User: The target is an Asp23/Gls24 family envelope stress response protein from Micromonospora.

Target sequence: MTTRPSTGPNPGTGMAAGTTGLSGDAADVARIAAQAASLVPGVSVVRPAAVRLDDRSVGLDLHLITWYGHSVPTIAETVRTVVADQVAAQTGLTVAVVTVTVDDLLVPGVDSSAAGAAAPEDG

Starting binder: DELLLKLIKFKIGFPEYKDEFEDFVKKKPIKTEEDFKEFLKKLPDIHLNENGGFIFPNPFKKKKS

Structure prediction before any mutation:
Amino acid sequence: MTTRPSTGPNPGTGMAAGTTGLSGDAADVARIAAQAASLVPGVSVVRPAAVRLDDRSVGLDLHLITWYGHSVPTIAETVRTVVADQVAAQTGLTVAVVTVTVDDLLVPGVDSSAAGAAAPEDG
Amino acid sequence: DELLLKLIKFKIGFPEYKDEFEDFVKKKPIKTEEDFKEFLKKLPDIHLNENGGFIFPNPFKKKKS
């Protein structure tokens, strides 16, 4: 059985999956943050998170769209907490800041912009 | 029309500011988007985005006292 588990660890072997983990970490953090935010009741859309990594910490910027019937400040606080908890738990990084901006609130029928905006304009 | 929609969305999404909204409207009816922006400036932690939509409060706002 060959070389994979070969011999004593090289210093590069800690990183030797052939990659630098740091760049992958930002993408992983963004994915984890978006997934966590999407689980919060009342969240309709979660845009891709902007991630700022430091050696010891991470900063996150999230943008959401929420459904009617939910308090925007309450949803924002819940998302912040859930995202911070999940990112810290899954990556081990210290979450220094999570900034949540709610860009819009969807009201069914009233927001009919989604239903009406698309069809005829391409004509 | 857009103003009316924004007012409705604000009232639905921010019940915490209902009293402030009603109080402001009693003194000065909101007839234009500029009137609404003037009202929003009096509130903590509410900002407008560049697209004319409203940036609702960020989650790190201080607790009111």

Model: All structures and binding outcomes here are computed predictions, not experimental measurements.

User: The binder's loop residue Asp1 has no steady target contact. Would Asp1→Ser change binding?

Model: No, predicted binding is essentially the same. Serine makes no lasting contact either, and the starting design stays.

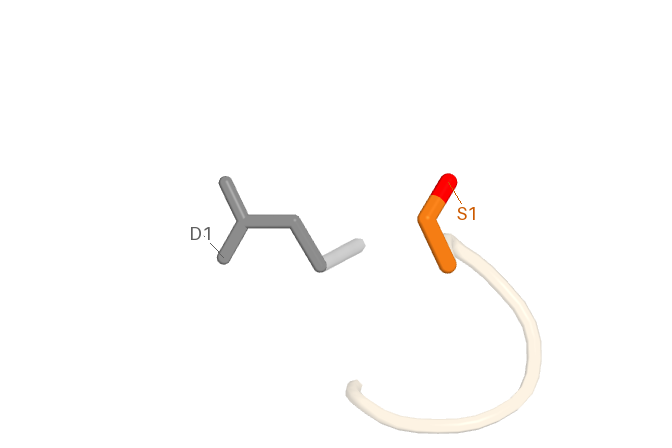
Asp1→Ser, with the old side chain gray and the new orange; target residues, blue elsewhere, are too distant to appear. Each close-up shows one of several predicted models, with close polar atoms joined by dashes; some don't hold up in repeat predictions, and the text doesn't count them.

User: In the binder's loops, Phe14 rests against the target's Val72 and Pro73, and Pro57 grazes its Val100. True or false: Phe14→Arg with Pro57→Leu would outperform the starting design.

Model: False, it is predicted to underperform and is dropped. No reliable bound arrangement emerges. Arginine's charge may suit that nonpolar patch poorly, but either mutation could be responsible.

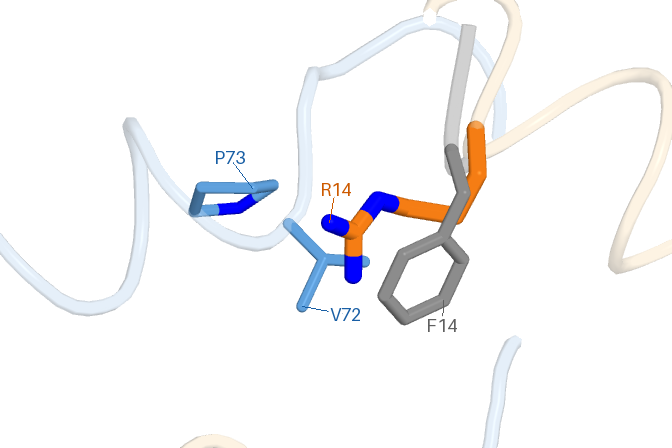
Phe14→Arg beside the target's Val72 and Pro73.

User: Lys27, in the binder's second helix, has no stable target contact. True or false: Lys27→Arg would boost affinity.

Model: False; predicted affinity stays level, so lysine remains. The swap preserves the positive charge, though this design's placement is too uncertain to describe contacts.

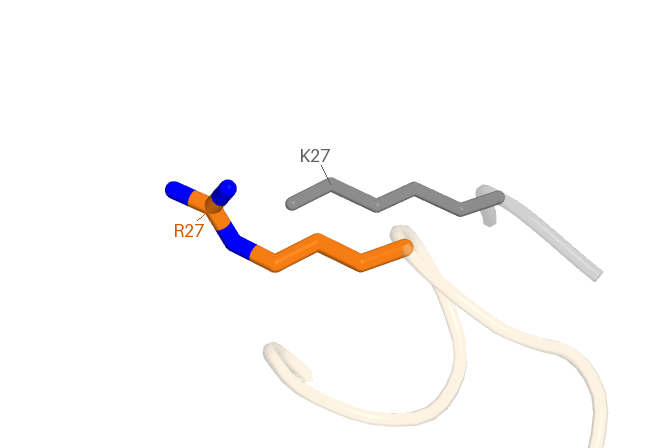
Lys27→Arg, with no target residue nearby.

User: Could Phe14→Met with Glu16→Asn strengthen binding? Both binder loop residues touch the target's Pro73; Phe14 also meets its Val72, and Glu16 hydrogen-bonds to its Ser71.

Model: No, modelled binding falls, and neither is kept. The new contacts are uncertain. Losing the aromatic ring, shortening and neutralizing the polar side chain, or both may loosen this loop's fit.

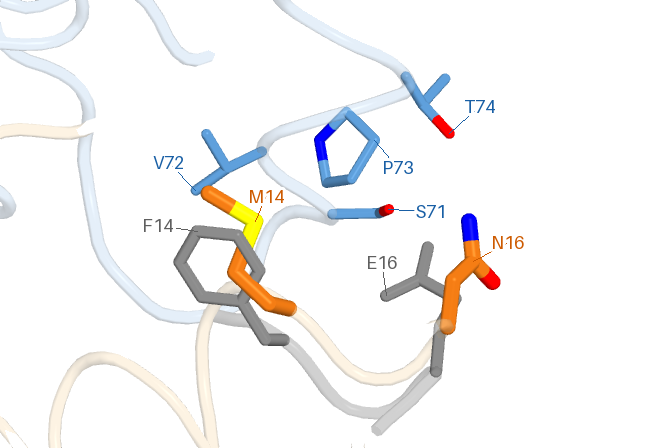
Phe14→Met and Glu16→Asn near the target's Ser71, Val72, Pro73 and Thr74.

User: Lys9, in the binder's first helix, forms salt bridges with the target's Asp104 and Asp111 and hydrogen-bonds to its Leu105 backbone. Is Lys9→Leu predicted to be an improvement?

Model: No, a step backward, so lysine stays. The binder cannot be placed reliably, but leucine can form neither salt bridges nor side-chain hydrogen bonds, which probably explains the loss.

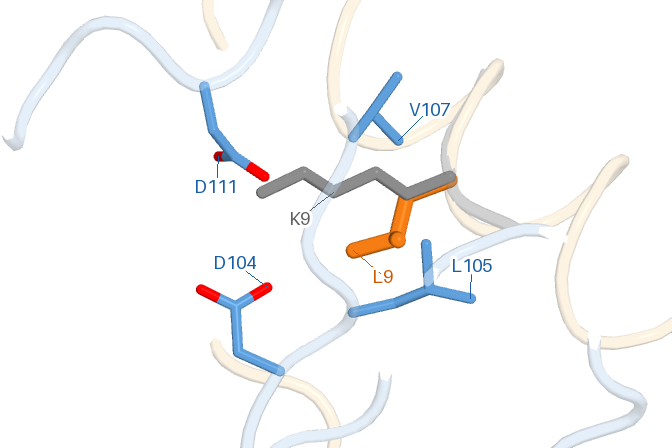
Lys9→Leu, laid onto the earlier pose, near the target's Asp104, Leu105, Val107 and Asp111.

User: Phe54, in the binder's second strand, brushes the target's Val102 and Asp103. Would Phe54→Tyr alter binding?

Model: Yes, predicted binding strengthens, making this the best design so far. Tyr54 forms a backbone-to-backbone hydrogen bond with the target's Val102. That bond does not use tyrosine's added hydroxyl, so it may not explain the gain.

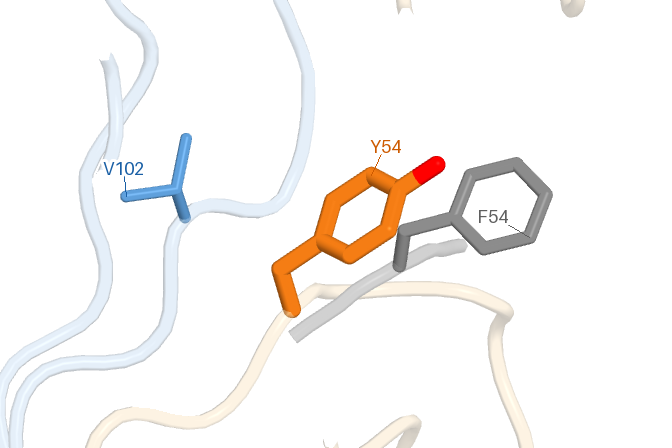
Phe54→Tyr by the target's Val102, with the old binder laid onto the new pose.

User: The binder's first-helix Leu7 lacks steady target contact, while its loop residue Asn58 hydrogen-bonds through its backbone to the target's Arg80. True or false: Leu7→Glu with Asn58→Asp would outperform the best design so far.

Model: False, they tie in the predictions, and the pair is set aside. Glu7 stays off the interface. Asp58 lies against the target's Arg80, Val97 and Val98 and hydrogen-bonds to the Val98 backbone, while the binder's Pro59 also meets Arg80. Extra contacts need not improve a design.

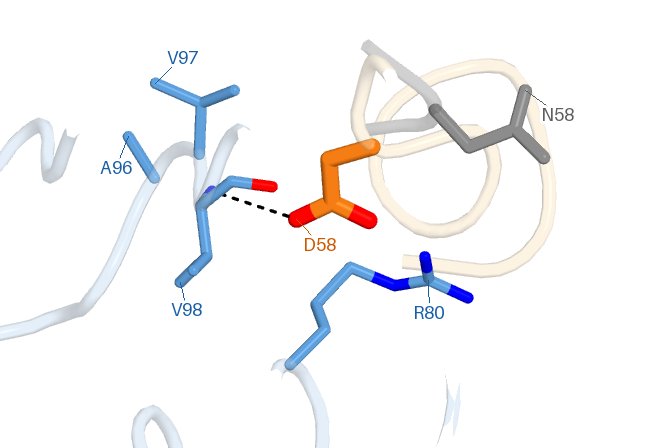
Asn58→Asp among the target's Arg80, Ala96, Val97 and Val98.

User: True or false: combining Asn58→Asp with Ile8→Tyr and His47→Glu would boost affinity. The binder's Asn58 has that Arg80 bond; its Ile8, in the first helix, and His47, in the first strand, have no regular target partners.

Model: True, computed affinity rises, and all three carry forward. Tyr8 grazes the target's Val107, Asp58 touches its Val97, and Glu47 makes no steady contact. The binder's Pro59 gains contact with the target's Arg80, while binder Ile12 loses target Tyr68. Aspartate's charge may complement Arg80, but no mutation can be credited alone.

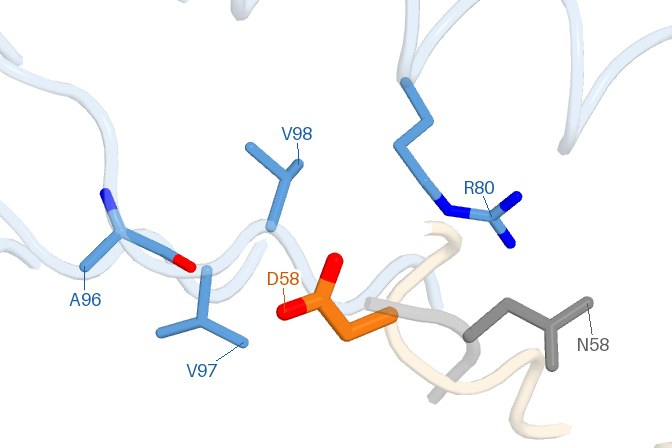
Asn58→Asp near the target's Arg80, Ala96, Val97 and Val98.

User: Neither Asp1 nor the binder's first-helix Lys11 consistently touches the target. Could Asp1→Ser with Lys11→Arg strengthen binding?

Model: Yes, binding is expected to improve, and both are kept. Neither new residue engages the target, although the binder's Glu16 regains contact with target Pro73. Ser1 alone was neutral earlier, hinting at Arg11 or the combination, but the mechanism is unclear.

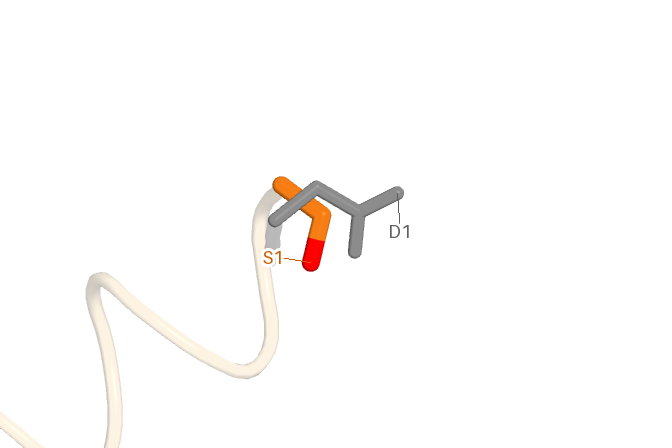
Asp1→Ser, with no target residue in range.

User: The backbone of the binder's Pro57 now hydrogen-bonds to the target's Arg80. Is Pro57→Trp predicted to improve on the best design so far?

Model: No, they are roughly equal, so proline stays. Tryptophan leans on the target's Thr99 instead, perhaps trading one interaction for another.

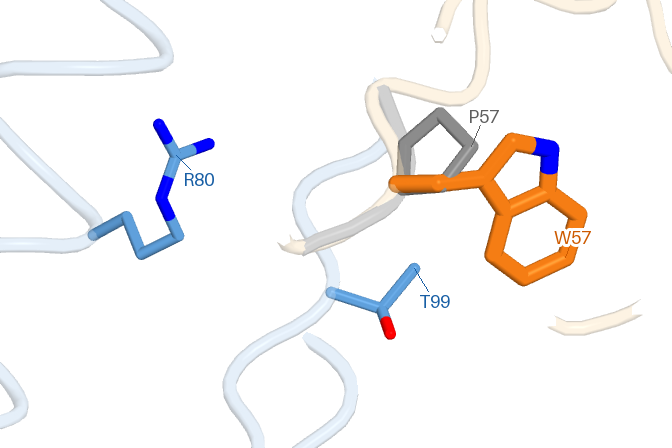
Pro57→Trp beside the target's Arg80 and Thr99.

User: Would reverting Tyr8→Ile, Tyr54→Phe and Asp58→Asn together change binding? Tyr8 touches the target's Val107, Tyr54 pairs with its Val102 backbone, and Asp58 meets its Val97 and bonds to its Val98 backbone.

Model: Yes, predicted binding is far weaker, and the reversions are discarded. Ile8 and Asn58 have no steady target contacts, while Phe54 retains the backbone bond. The lost contacts may matter, but the three effects cannot be separated here.

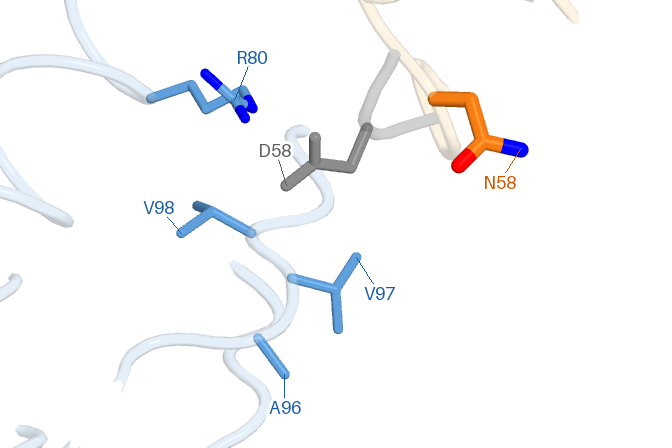
Asp58→Asn near the target's Arg80, Ala96, Val97 and Val98.

User: Gly13, ending the binder's first helix, shares a backbone hydrogen bond with the target's Val72. Binder Phe14 covers target Val72 and Pro73, and binder Glu16 touches that proline and bonds to target Ser71 and Thr74. True or false: Gly13→Asp, Phe14→Leu and Glu16→Arg together would outperform the best design so far.

Model: False, the design is predicted to do far worse and is dropped. It has no dependable pose. Crowding at position 13, ring loss at 14 and charge reversal at 16 are all plausible causes.

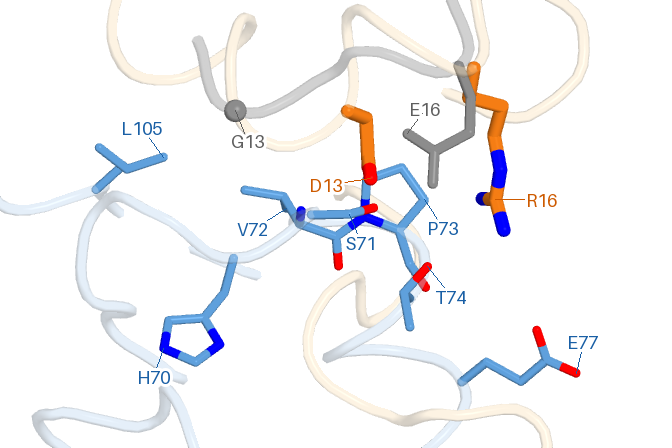
Gly13→Asp and Glu16→Arg, laid onto the earlier pose, near target residues including Ser71, Val72, Pro73 and Thr74.

User: The binder's Glu2, in the first helix, and Lys31, in a loop, lack steady target contacts. True or false: Glu2→Pro with Lys31→Ile would boost affinity.

Model: True, predicted affinity goes up, and both carry forward. Neither joins the interface, so contacts do not explain it. Proline can suit the start of a helix, making an effect on the fold possible.

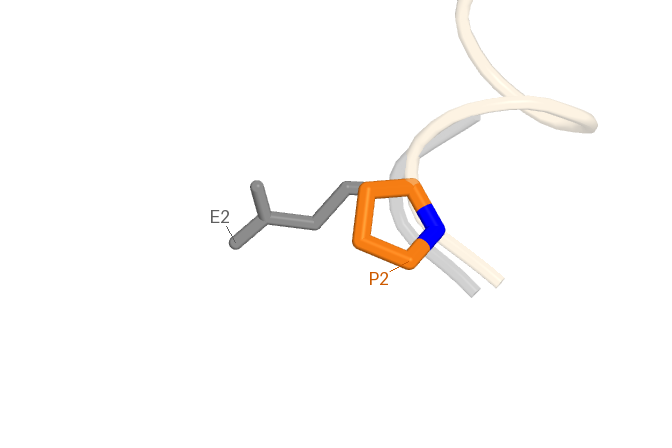
Glu2→Pro, with no target residue close by.

User: Could Tyr54→Phe alone strengthen binding? The binder's Tyr54 still pairs with the target's Val102 backbone.

Model: No, modelled binding drops sharply, so tyrosine stays. Phenylalanine keeps the same backbone bond. This isolates the hydroxyl as important, although the contacts do not reveal why.

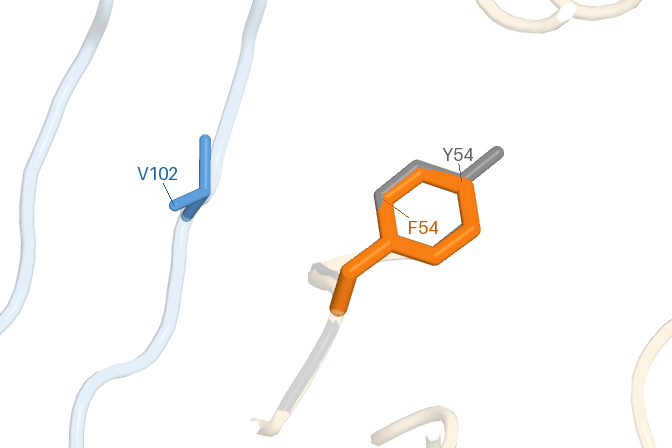
Tyr54→Phe beside the target's Val102.

User: The binder's second-strand Ile55 rests on the target's Thr101. Binder Asp58 touches target Arg80, Val97 and Val98, bonding to the Val98 backbone. Is Ile55→Val with Asp58→Asn a predicted improvement?

Model: No, it is about equal and is not adopted. Valine still reaches Thr101, Asn58 keeps only Val97, and the binder's Tyr8 loses the target's Val107. Aspartate's extra contacts seem dispensable, unless valine compensates.

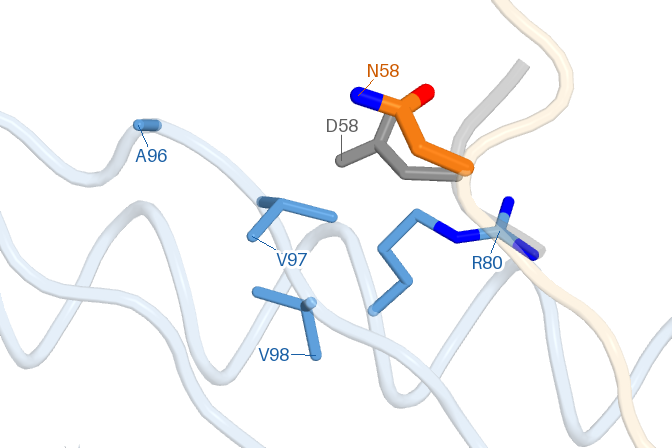
Asp58→Asn alongside the target's Arg80, Ala96, Val97 and Val98.

User: Leu40, in the binder's third helix, has no lasting target contact. Would Leu40→Ile make any difference?

Model: Yes, predicted binding is stronger, and the mutation is kept. Ile40 also stays off the interface; its different branching might adjust the binder's internal packing.

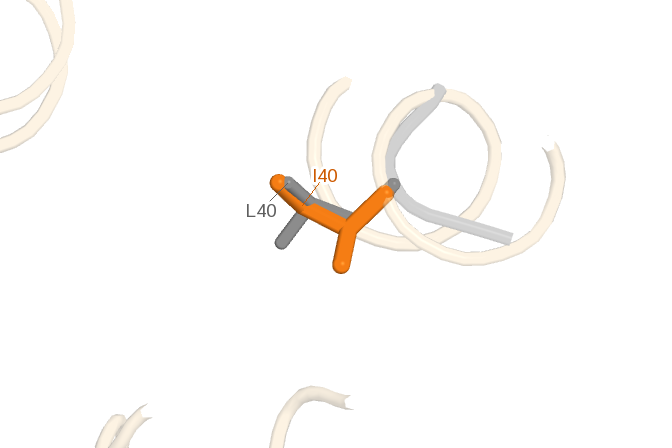
Leu40→Ile, with no target residue near enough to draw.

User: The binder's Lys9 retains its salt bridges and hydrogen bond and lies along the target's Leu105 and Val107. Binder Phe14 still covers target Val72 and Pro73. True or false: Lys9→His with Phe14→Asp would outperform the best design so far.

Model: False, it falls far behind in the predictions and is rejected. Its placement is unreliable. Shorter, mostly neutral histidine probably cannot replace the salt bridges, and aspartate likely mismatches the nonpolar patch.

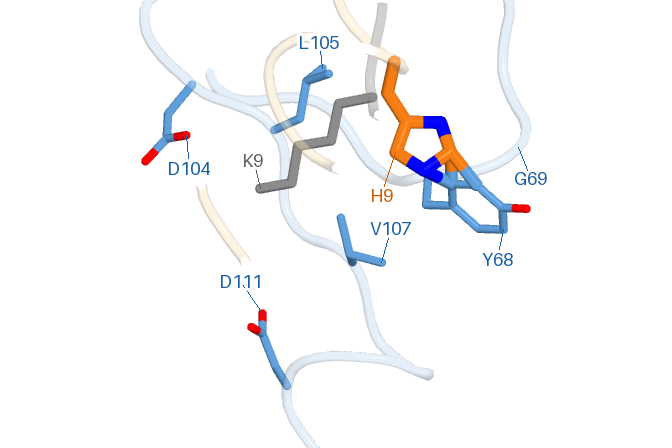
Lys9→His near target residues including Asp104, Leu105, Val107 and Asp111.

User: Which design is best overall, and what does this target want?

Model: The best carries Asp1→Ser, Glu2→Pro, Ile8→Tyr, Lys11→Arg, Lys31→Ile, Leu40→Ile, His47→Glu, Phe54→Tyr and Asn58→Asp. It is predicted to bind far better than the start, with a confidently modelled interface.

Final binder: SPLLLKLYKFRIGFPEYKDEFEDFVKKKPIITEEDFKEFIKKLPDIELNENGGYIFPDPFKKKKS

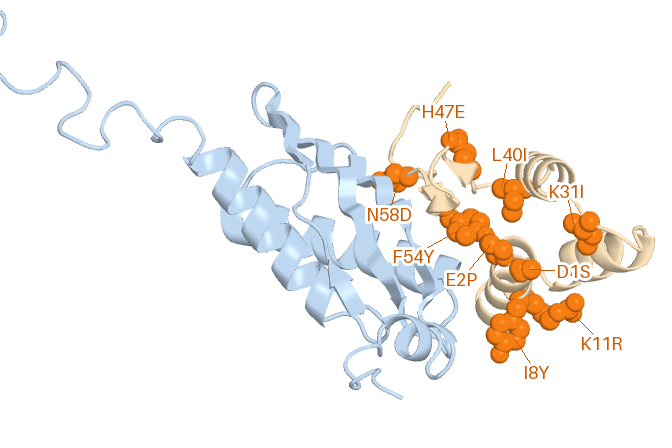
The final complex, with the target pale blue, the binder pale orange and the mutated side chains as orange spheres.

The predictions favor a long, positive side chain at binder position 9, facing the target's Asp104 and Asp111. Along the target's Ser71 to Thr74, they favor keeping the binder's tiny Gly13, aromatic Phe14 and hydrogen-bonding Glu16, though these were only changed in combinations.

The binder's second strand pairs with the target's backbone at Val100 and Val102. There, tyrosine is clearly preferred to phenylalanine at binder position 54, while binder Phe56, never mutated, covers the target's nonpolar Val72, Pro73, Ala76 and Val102. Binder positions 55, 57 and 58 appear more tolerant, and changes outside the interface, such as Leu40→Ile, can help.

The predictions argue against removing the binder's charge at 9, dropping its hydroxyl at 54, or remodelling the loop around its Phe14.